Fitting a nanobody to a MmcQ/YjbR family protein

How does a binder cover a patch of aromatic rings without leaving the charged groups beside them short of partners? Burying a ring is generally rewarding, but stripping water from a lysine or arginine has a cost. That is the problem posed by this site on a MmcQ/YjbR family DNA-binding protein from Bacteroidales. All structures and binding effects here are computed, not measured.

Target sequence: MNIEDVRYYALGLGDVTEDMFAENWLSFRVGGKWFLLVWLESPEPRVAVKLPPEVGLELRERYPGVQPAYHMNKSHWNDLYLERLGDGFIREQIARSYRLVSDSLPKRGNRENGKGRT

Starting nanobody: QVQLQESGGGLVQAGGSLRLSCAASGYTISNSVVGWYRQAPGKEREFVAAIFVGGGTNYADSVKGRFTISRDNAKNTVYLQMNSLKPEDTAVYYCAAVDQVYTGTEYWGQGTQVTVSS

This is the structural model for those sequences.
Amino acid sequence: MNIEDVRYYALGLGDVTEDMFAENWLSFRVGGKWFLLVWLESPEPRVAVKLPPEVGLELRERYPGVQPAYHMNKSHWNDLYLERLGDGFIREQIARSYRLVSDSLPKRGNRENGKGRT
Amino acid sequence: QVQLQESGGGLVQAGGSLRLSCAASGYTISNSVVGWYRQAPGKEREFVAAIFVGGGTNYADSVKGRFTISRDNAKNTVYLQMNSLKPEDTAVYYCAAVDQVYTGTEYWGQGTQVTVSS
């Protein structure tokens, strides 16, 4: 998968917004919260996803293409090296991150939060 | 209750220096990606600098080499050292923090005015 493939997959997960952060990061949010981050200046293509700490630890031990996130909290965030991992595995971890963040959102009434829209 | 409070703004002559502070209360700033943004009258808010959880930094091209972002975890504070100030640096400066561990919530300060006279 390349970055465009990742972008396309992430936007298809539902209620996902895409925005530029710090001029060189592409961020993907559900309910306003980050679940997928892309450093556009990375020498090797990689994406950062949020996983439960125990899941991230297991994957890092099993897959050389999964590493603690260099730029984010290292217990919860993991870098997926796109050229070292299979497409299905990458999609699975993006979907896990999406669900983890989506399940953490406050229930009912938060969909119409007007703060920050201007 | 989480609050970010900017301070250190003011009037300075071109070529001068200021240090802005962003002090967090009710929240541990080291759990966040923290950015500085600015907005001049009649312009859109623009990115200035960011510091990531691991200590990596990024700067807008217009401030690179002149501004330095740093963090003091003991004081729960992020700084923006601004050197070689120019009239075009005149703006309201805002800090923002994105929690990387718990809620993923984005917090904003109220802003501090920086005015650079020629």

Residues are numbered sequentially along each chain, with no antibody numbering scheme. The starting binder sets CDR1 and CDR2 against the target's Phe21, Trp25, Trp34, His71 and Met72, while CDR3 reaches Arg29, Lys33, Asn73 and Trp77. Each design is built on the best design so far and compared with it, and every substitution is in the binder.

Design 1. Our calculations indicate that V33I/F52K/G104R strongly disfavors complex formation. Val33 in CDR1 and Phe52 in CDR2 originally share the target's Phe21 and Met72, and Gly104 in CDR3 grazes its Lys33. The variant has no reliable docked structure. Placing positive charges among rings and beside a lysine may be costly, but the three substitutions cannot be separated.

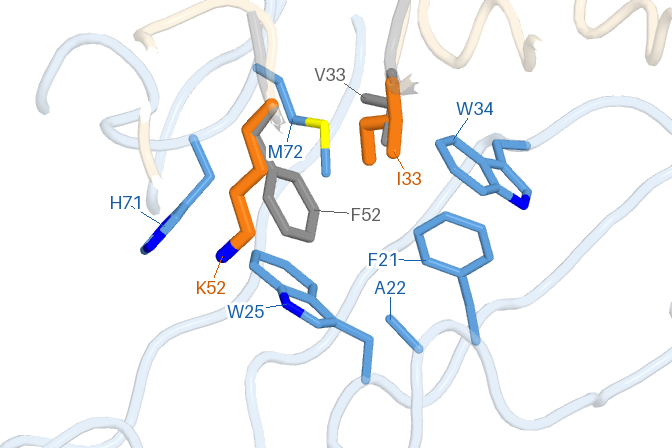
F52K and V33I overlaid on the earlier pose near target Phe21, Trp25, Trp34 and Met72, with old side chains gray, new ones orange and target residues blue. Each close-up shows one of several predicted models, with close polar atoms joined by dashes; only those that persist from model to model count as bonds in the text.

Design 2. The predicted effect of F52I/V53I/V98G is highly unfavorable for binding. It removes the Phe52 ring from the target's Phe21, Trp25 and His71, enlarges CDR2's Val53 beside Met72, and deletes the CDR3 side chain resting on Trp34. Lost hydrophobic contact is a plausible cause, though no dependable pose emerges to confirm it.

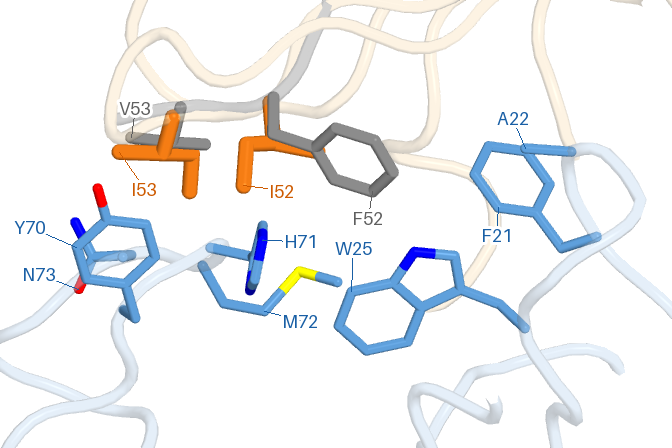
F52I and V53I overlaid on the earlier pose near target Phe21, Trp25, His71 and Met72.

Design 3. The computed binding verdict for V101L is much worse. Val101 in CDR3 lies against the target's Asn73, and with leucine the complex can no longer be modelled with confidence. The longer side chain may fit poorly against this polar loop.

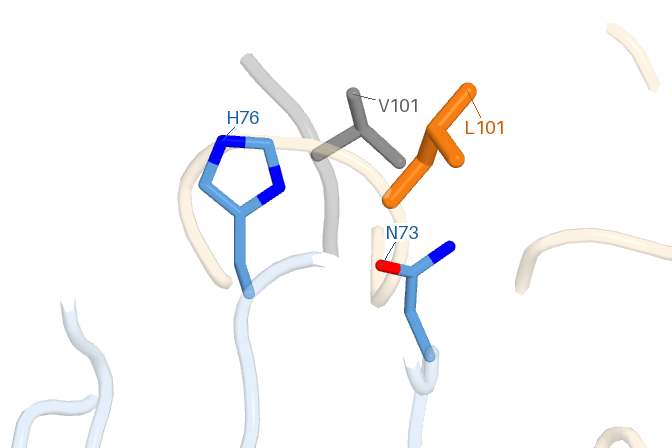
V101L beside target Asn73 and His76.

Design 4. Introducing V33L/F52W/V101G sharply lowers predicted affinity. Two side chains facing the target's Phe21 and Met72 grow, while the one touching Asn73 disappears. The binder's placement becomes uncertain, so crowding and lost contact both remain possible explanations.

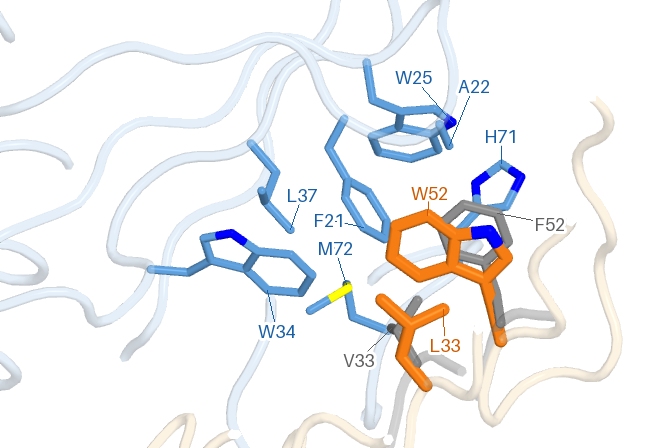
F52W and V33L among target Phe21, Trp25, Trp34 and Met72.

Design 5. Q100Y is calculated to work heavily against complex formation. Gln100 in CDR3 touches the target's Trp34 and Met72 and hydrogen bonds to Trp77 through both backbone and side chain. Tyrosine yields no trustworthy pose, perhaps because its rigid ring needs more room than this spot offers.

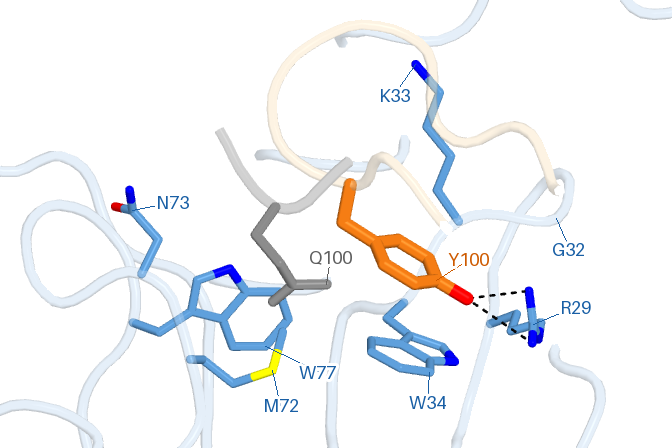
Q100Y near target Trp34, Met72 and Trp77.

Design 6. For V33L alone, the modelled effect is very unfavorable. Valine nestles among the target's Phe21, Trp34 and Met72, whereas leucine leaves the binding mode unresolved. Both are hydrophobic, so size or branching probably matters. This substitution could by itself account for design 4.

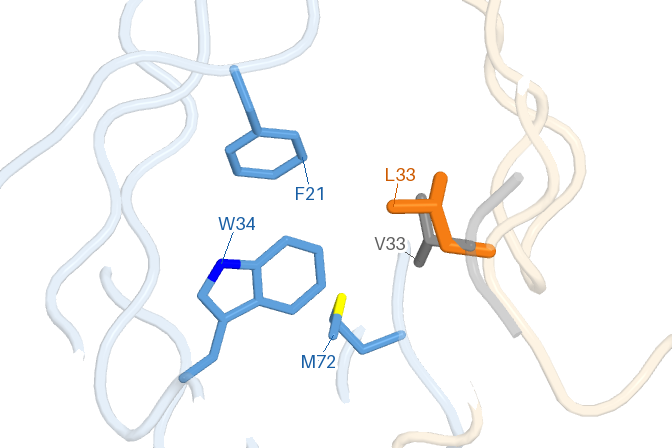
V33L beside target Phe21, Trp34 and Met72.

Design 7. With Q100M, predicted binding worsens greatly. Methionine has roughly glutamine's reach but lacks the amide that hydrogen bonds to the target's Trp77, and no convincing complex results. Greasiness alone apparently does not earn a long side chain a place between Trp34 and Met72.

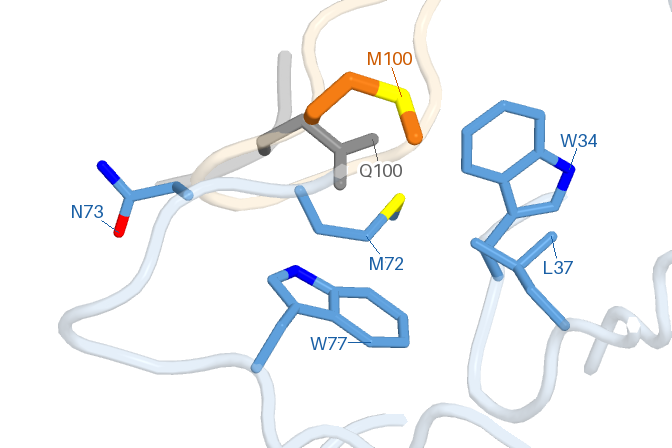
Q100M near target Trp34, Met72 and Trp77.

Design 8. Introducing T105S raises the expected affinity. Threonine at this CDR3 position hydrogen bonds to the target's Lys33, and so does serine. The contacts therefore do not explain the benefit of dropping a methyl group. Ser105 is carried forward in the best design so far.

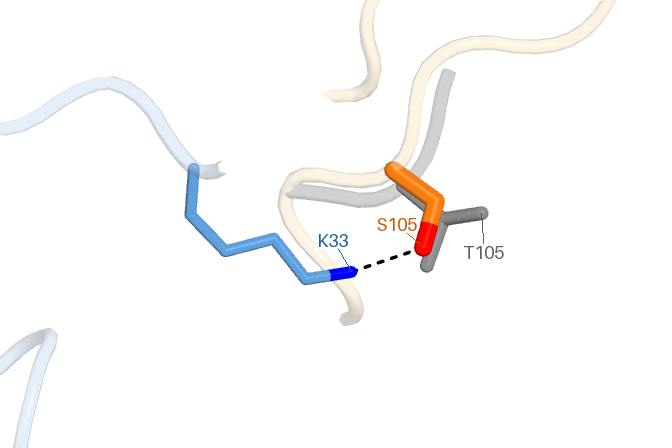
T105S beside target Lys33.

Design 9. Our calculations show G54P/V98A/G104K strongly disfavoring the complex. Gly54 in CDR2 brushes the target's Tyr70 and His71, Val98 leans on Trp34, and Gly104 skirts Lys33. The variant finds no credible pose. A stiffened backbone, reduced packing or charge repulsion could each contribute.

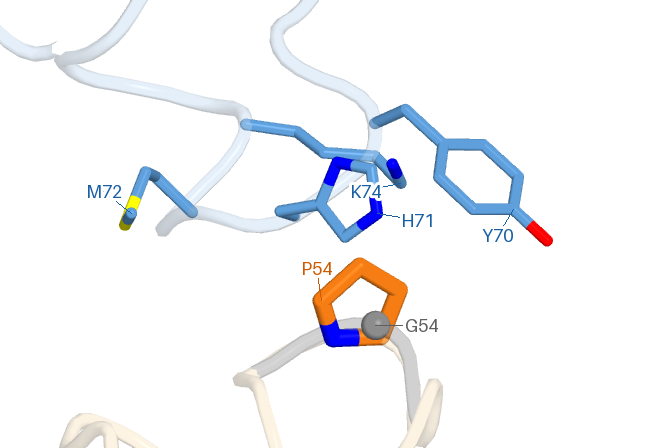
G54P overlaid on the earlier pose near target Tyr70, His71 and Met72.

Design 10. The predicted effect of S105A is unfavorable. Serine's hydrogen bond to the target's Lys33 disappears, and alanine makes no lasting contact in its place. Since threonine and serine both form that bond, the hydroxyl looks like the useful feature here.

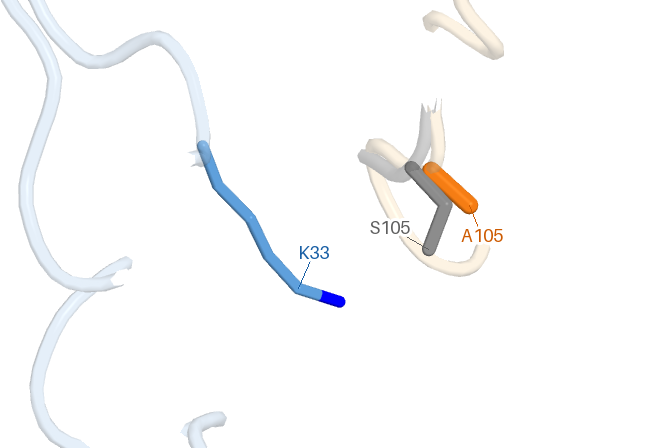
S105A beside target Lys33.

Design 11. For A50F/V101K/G104Q, the computed verdict is far worse. Ala50 in CDR2 and Gly104 only skim the target's Ala22 and Lys33, respectively, while Val101 meets Asn73. All three gain bulk, and the docking becomes unreliable. Light contact need not mean spare room, though no single substitution can be blamed.

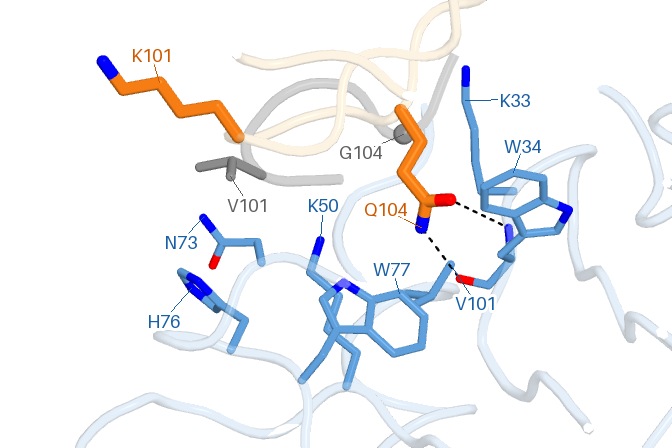
G104Q and V101K near target Lys33, Lys50, Asn73 and His76.

Design 12. Introducing Q100T greatly raises predicted affinity. Threonine keeps the contact with the target's Met72 and the backbone hydrogen bond to Trp77, giving up Trp34 and the side-chain bond. Elsewhere, the binder's Asn31 gains a hydrogen bond to target Asn73, and its Val101 backbone gains one to target Lys50, although Phe52 leaves Met72. A short side chain may let the loops settle in a way that glutamine, methionine and tyrosine do not. Thr100 joins Ser105 in the best design so far.

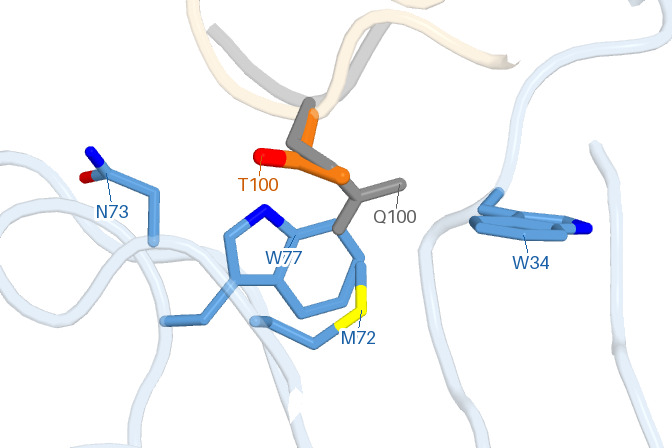
Q100T near target Trp34, Met72, Asn73 and Trp77.

Design 13. Calculations indicate that V53Y strongly disfavors association. Tyrosine preserves valine's backbone hydrogen bond to the target's His71 and its contact with Met72, and extends to Asn73 and Lys74. The binder's Thr100 also picks up Trp34, but its Asn31 loses the bond to Asn73. The ring may disturb that polar pairing, at a cost its extra contacts do not repay.

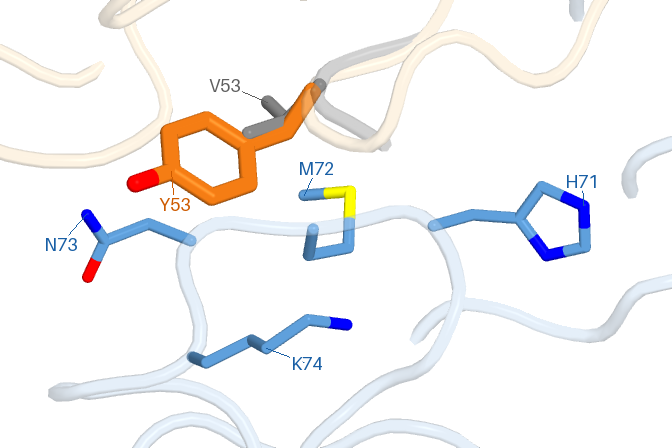
V53Y along target His71, Met72, Asn73 and Lys74.

Design 14. The modelled effect of G54A/N58D/T100V is unfavorable. Ala54 rests on the target's His71, and Val100 adds contact with Trp34. In CDR2, Asp58 trades asparagine's hydrogen bond to the target's Ala22 backbone for bonds to Asn24 and the Glu23 backbone. However, the binder's Asn31 again loses Asn73, and its Asp61 sits near the like-charged Glu23. Extra negative charge there may hurt, but the substitutions are not tested singly.

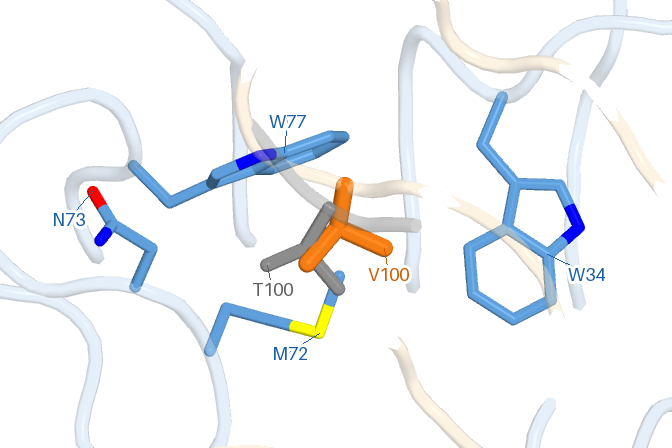
T100V near target Trp34, Met72, Asn73 and Trp77.

Design 15. With G54D/G56Y/T103E, predicted binding improves. Where two CDR2 glycines offered little, Asp54 now touches and hydrogen bonds to the target's His71, and Tyr56 lies against Trp25 and His71. Glu103 in CDR3 keeps threonine's backbone bond to Lys33. The binder's framework Tyr37 gains a bond to the target's Phe21 backbone, Asn58 shifts its backbone partner from Ala22 to Glu23, and Val33 loses Phe21. Fuller coverage of His71 is a plausible reason, though credit belongs to the set. All three are carried forward.

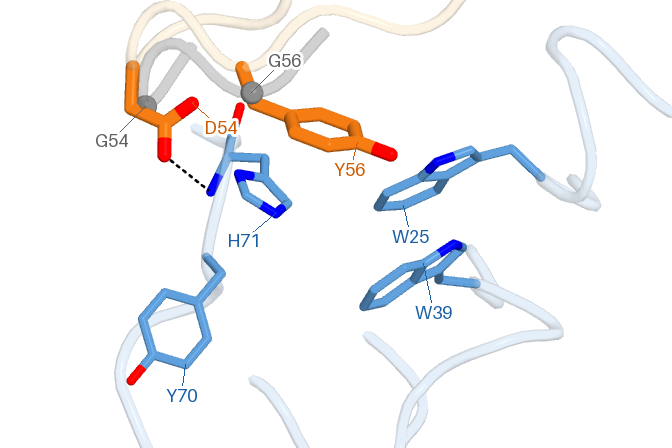
G54D and G56Y near target Trp25, Tyr70 and His71.

Design 16. Introducing A50F steeply lowers the expected affinity. Alanine only grazed the target's Ala22, and the new ring reaches Phe21. Meanwhile the binder's Tyr37 loses its bond to Phe21, Tyr56 leaves Trp25, and Asn58 swaps Glu23 for Ala22 and Asn24. The added bulk seems to push its neighbors out of position.

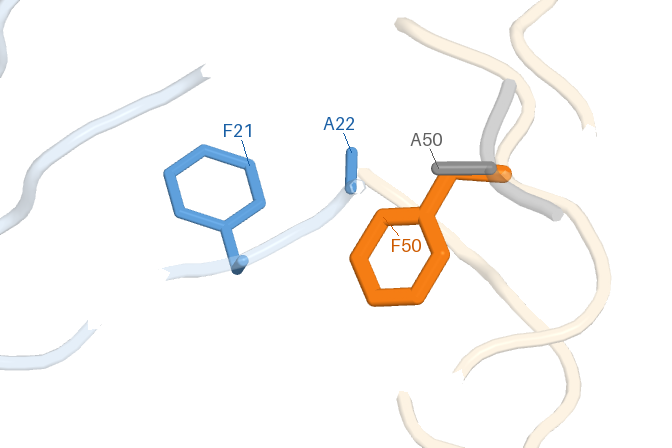
A50F beside target Phe21 and Ala22.

Design 17. Our calculations indicate that F52Y heavily disfavors complex formation. Tyrosine retains the target's Phe21, Trp25 and His71, adds Met72, and hydrogen bonds to Asn24 and Trp25. The binder's Val33 regains Phe21 and Asn58 returns to Ala22, but the same Tyr37, Tyr56 and Asn58 contacts vanish as in design 16. Accommodating one hydroxyl appears to cost more in the surroundings than it earns locally.

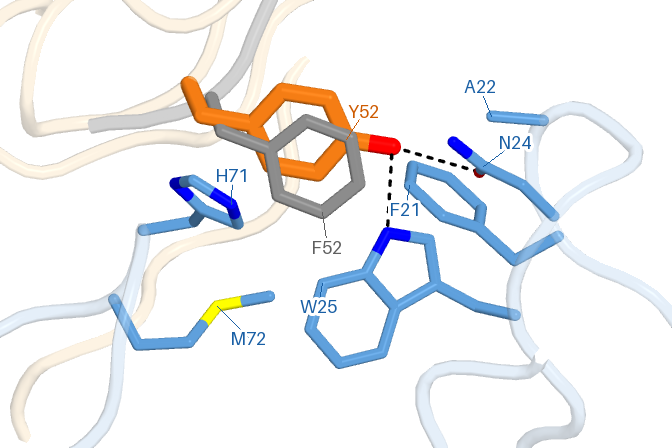
F52Y near target Phe21, Asn24, Trp25, His71 and Met72.

The best design overall is design 15, which carries G54D/G56Y/Q100T/T103E/T105S. It has a confidently modelled interface and is predicted to bind far better than the starting nanobody.

Final sequence: QVQLQESGGGLVQAGGSLRLSCAASGYTISNSVVGWYRQAPGKEREFVAAIFVDGYTNYADSVKGRFTISRDNAKNTVYLQMNSLKPEDTAVYYCAAVDTVYEGSEYWGQGTQVTVSS

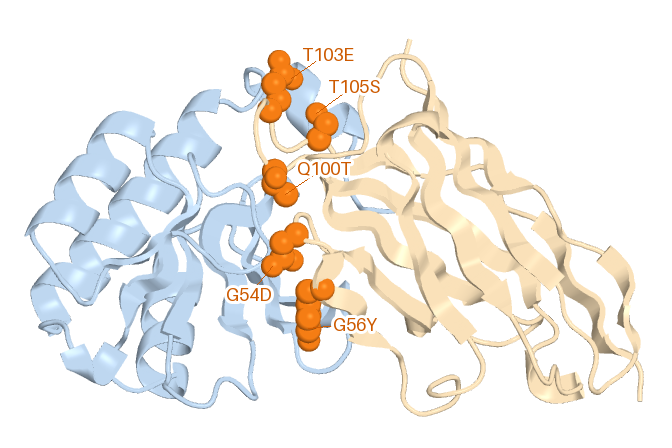
The final complex, with the target pale blue, the binder pale orange and side chains that differ from the start as orange spheres.

What does this target want from a binder? The predictions favor a closely fitted hydrophobic center: phenylalanine at binder position 52 against the target's Phe21, Trp25 and His71, valines at 33 and 98 against Trp34, and valines at 53 and 101 against Met72 and Asn73, respectively. They favor a small residue at 50, a short threonine at 100 and a hydroxyl at 105, preferably serine. Asp54 and Tyr56 around the target's His71 are favored as a set with Glu103.

Around that center, the modelled interface relies on polar pairings: the binder's Asn31 with the target's Asn73, Tyr37 and Asn58 with the target backbone at Phe21 and Glu23, the CDR3 backbone with Lys33, Lys50 and Trp77, and Glu106 in a salt bridge with Arg29. The predictions argue against larger side chains at 33, 50, 52, 53 and 101, and against long ones at 100. More tentatively, they discourage positive charge at 104 and extra negative charge near the target's Glu23. Above all, they favor new contacts that leave the surrounding hydrogen-bond network well satisfied.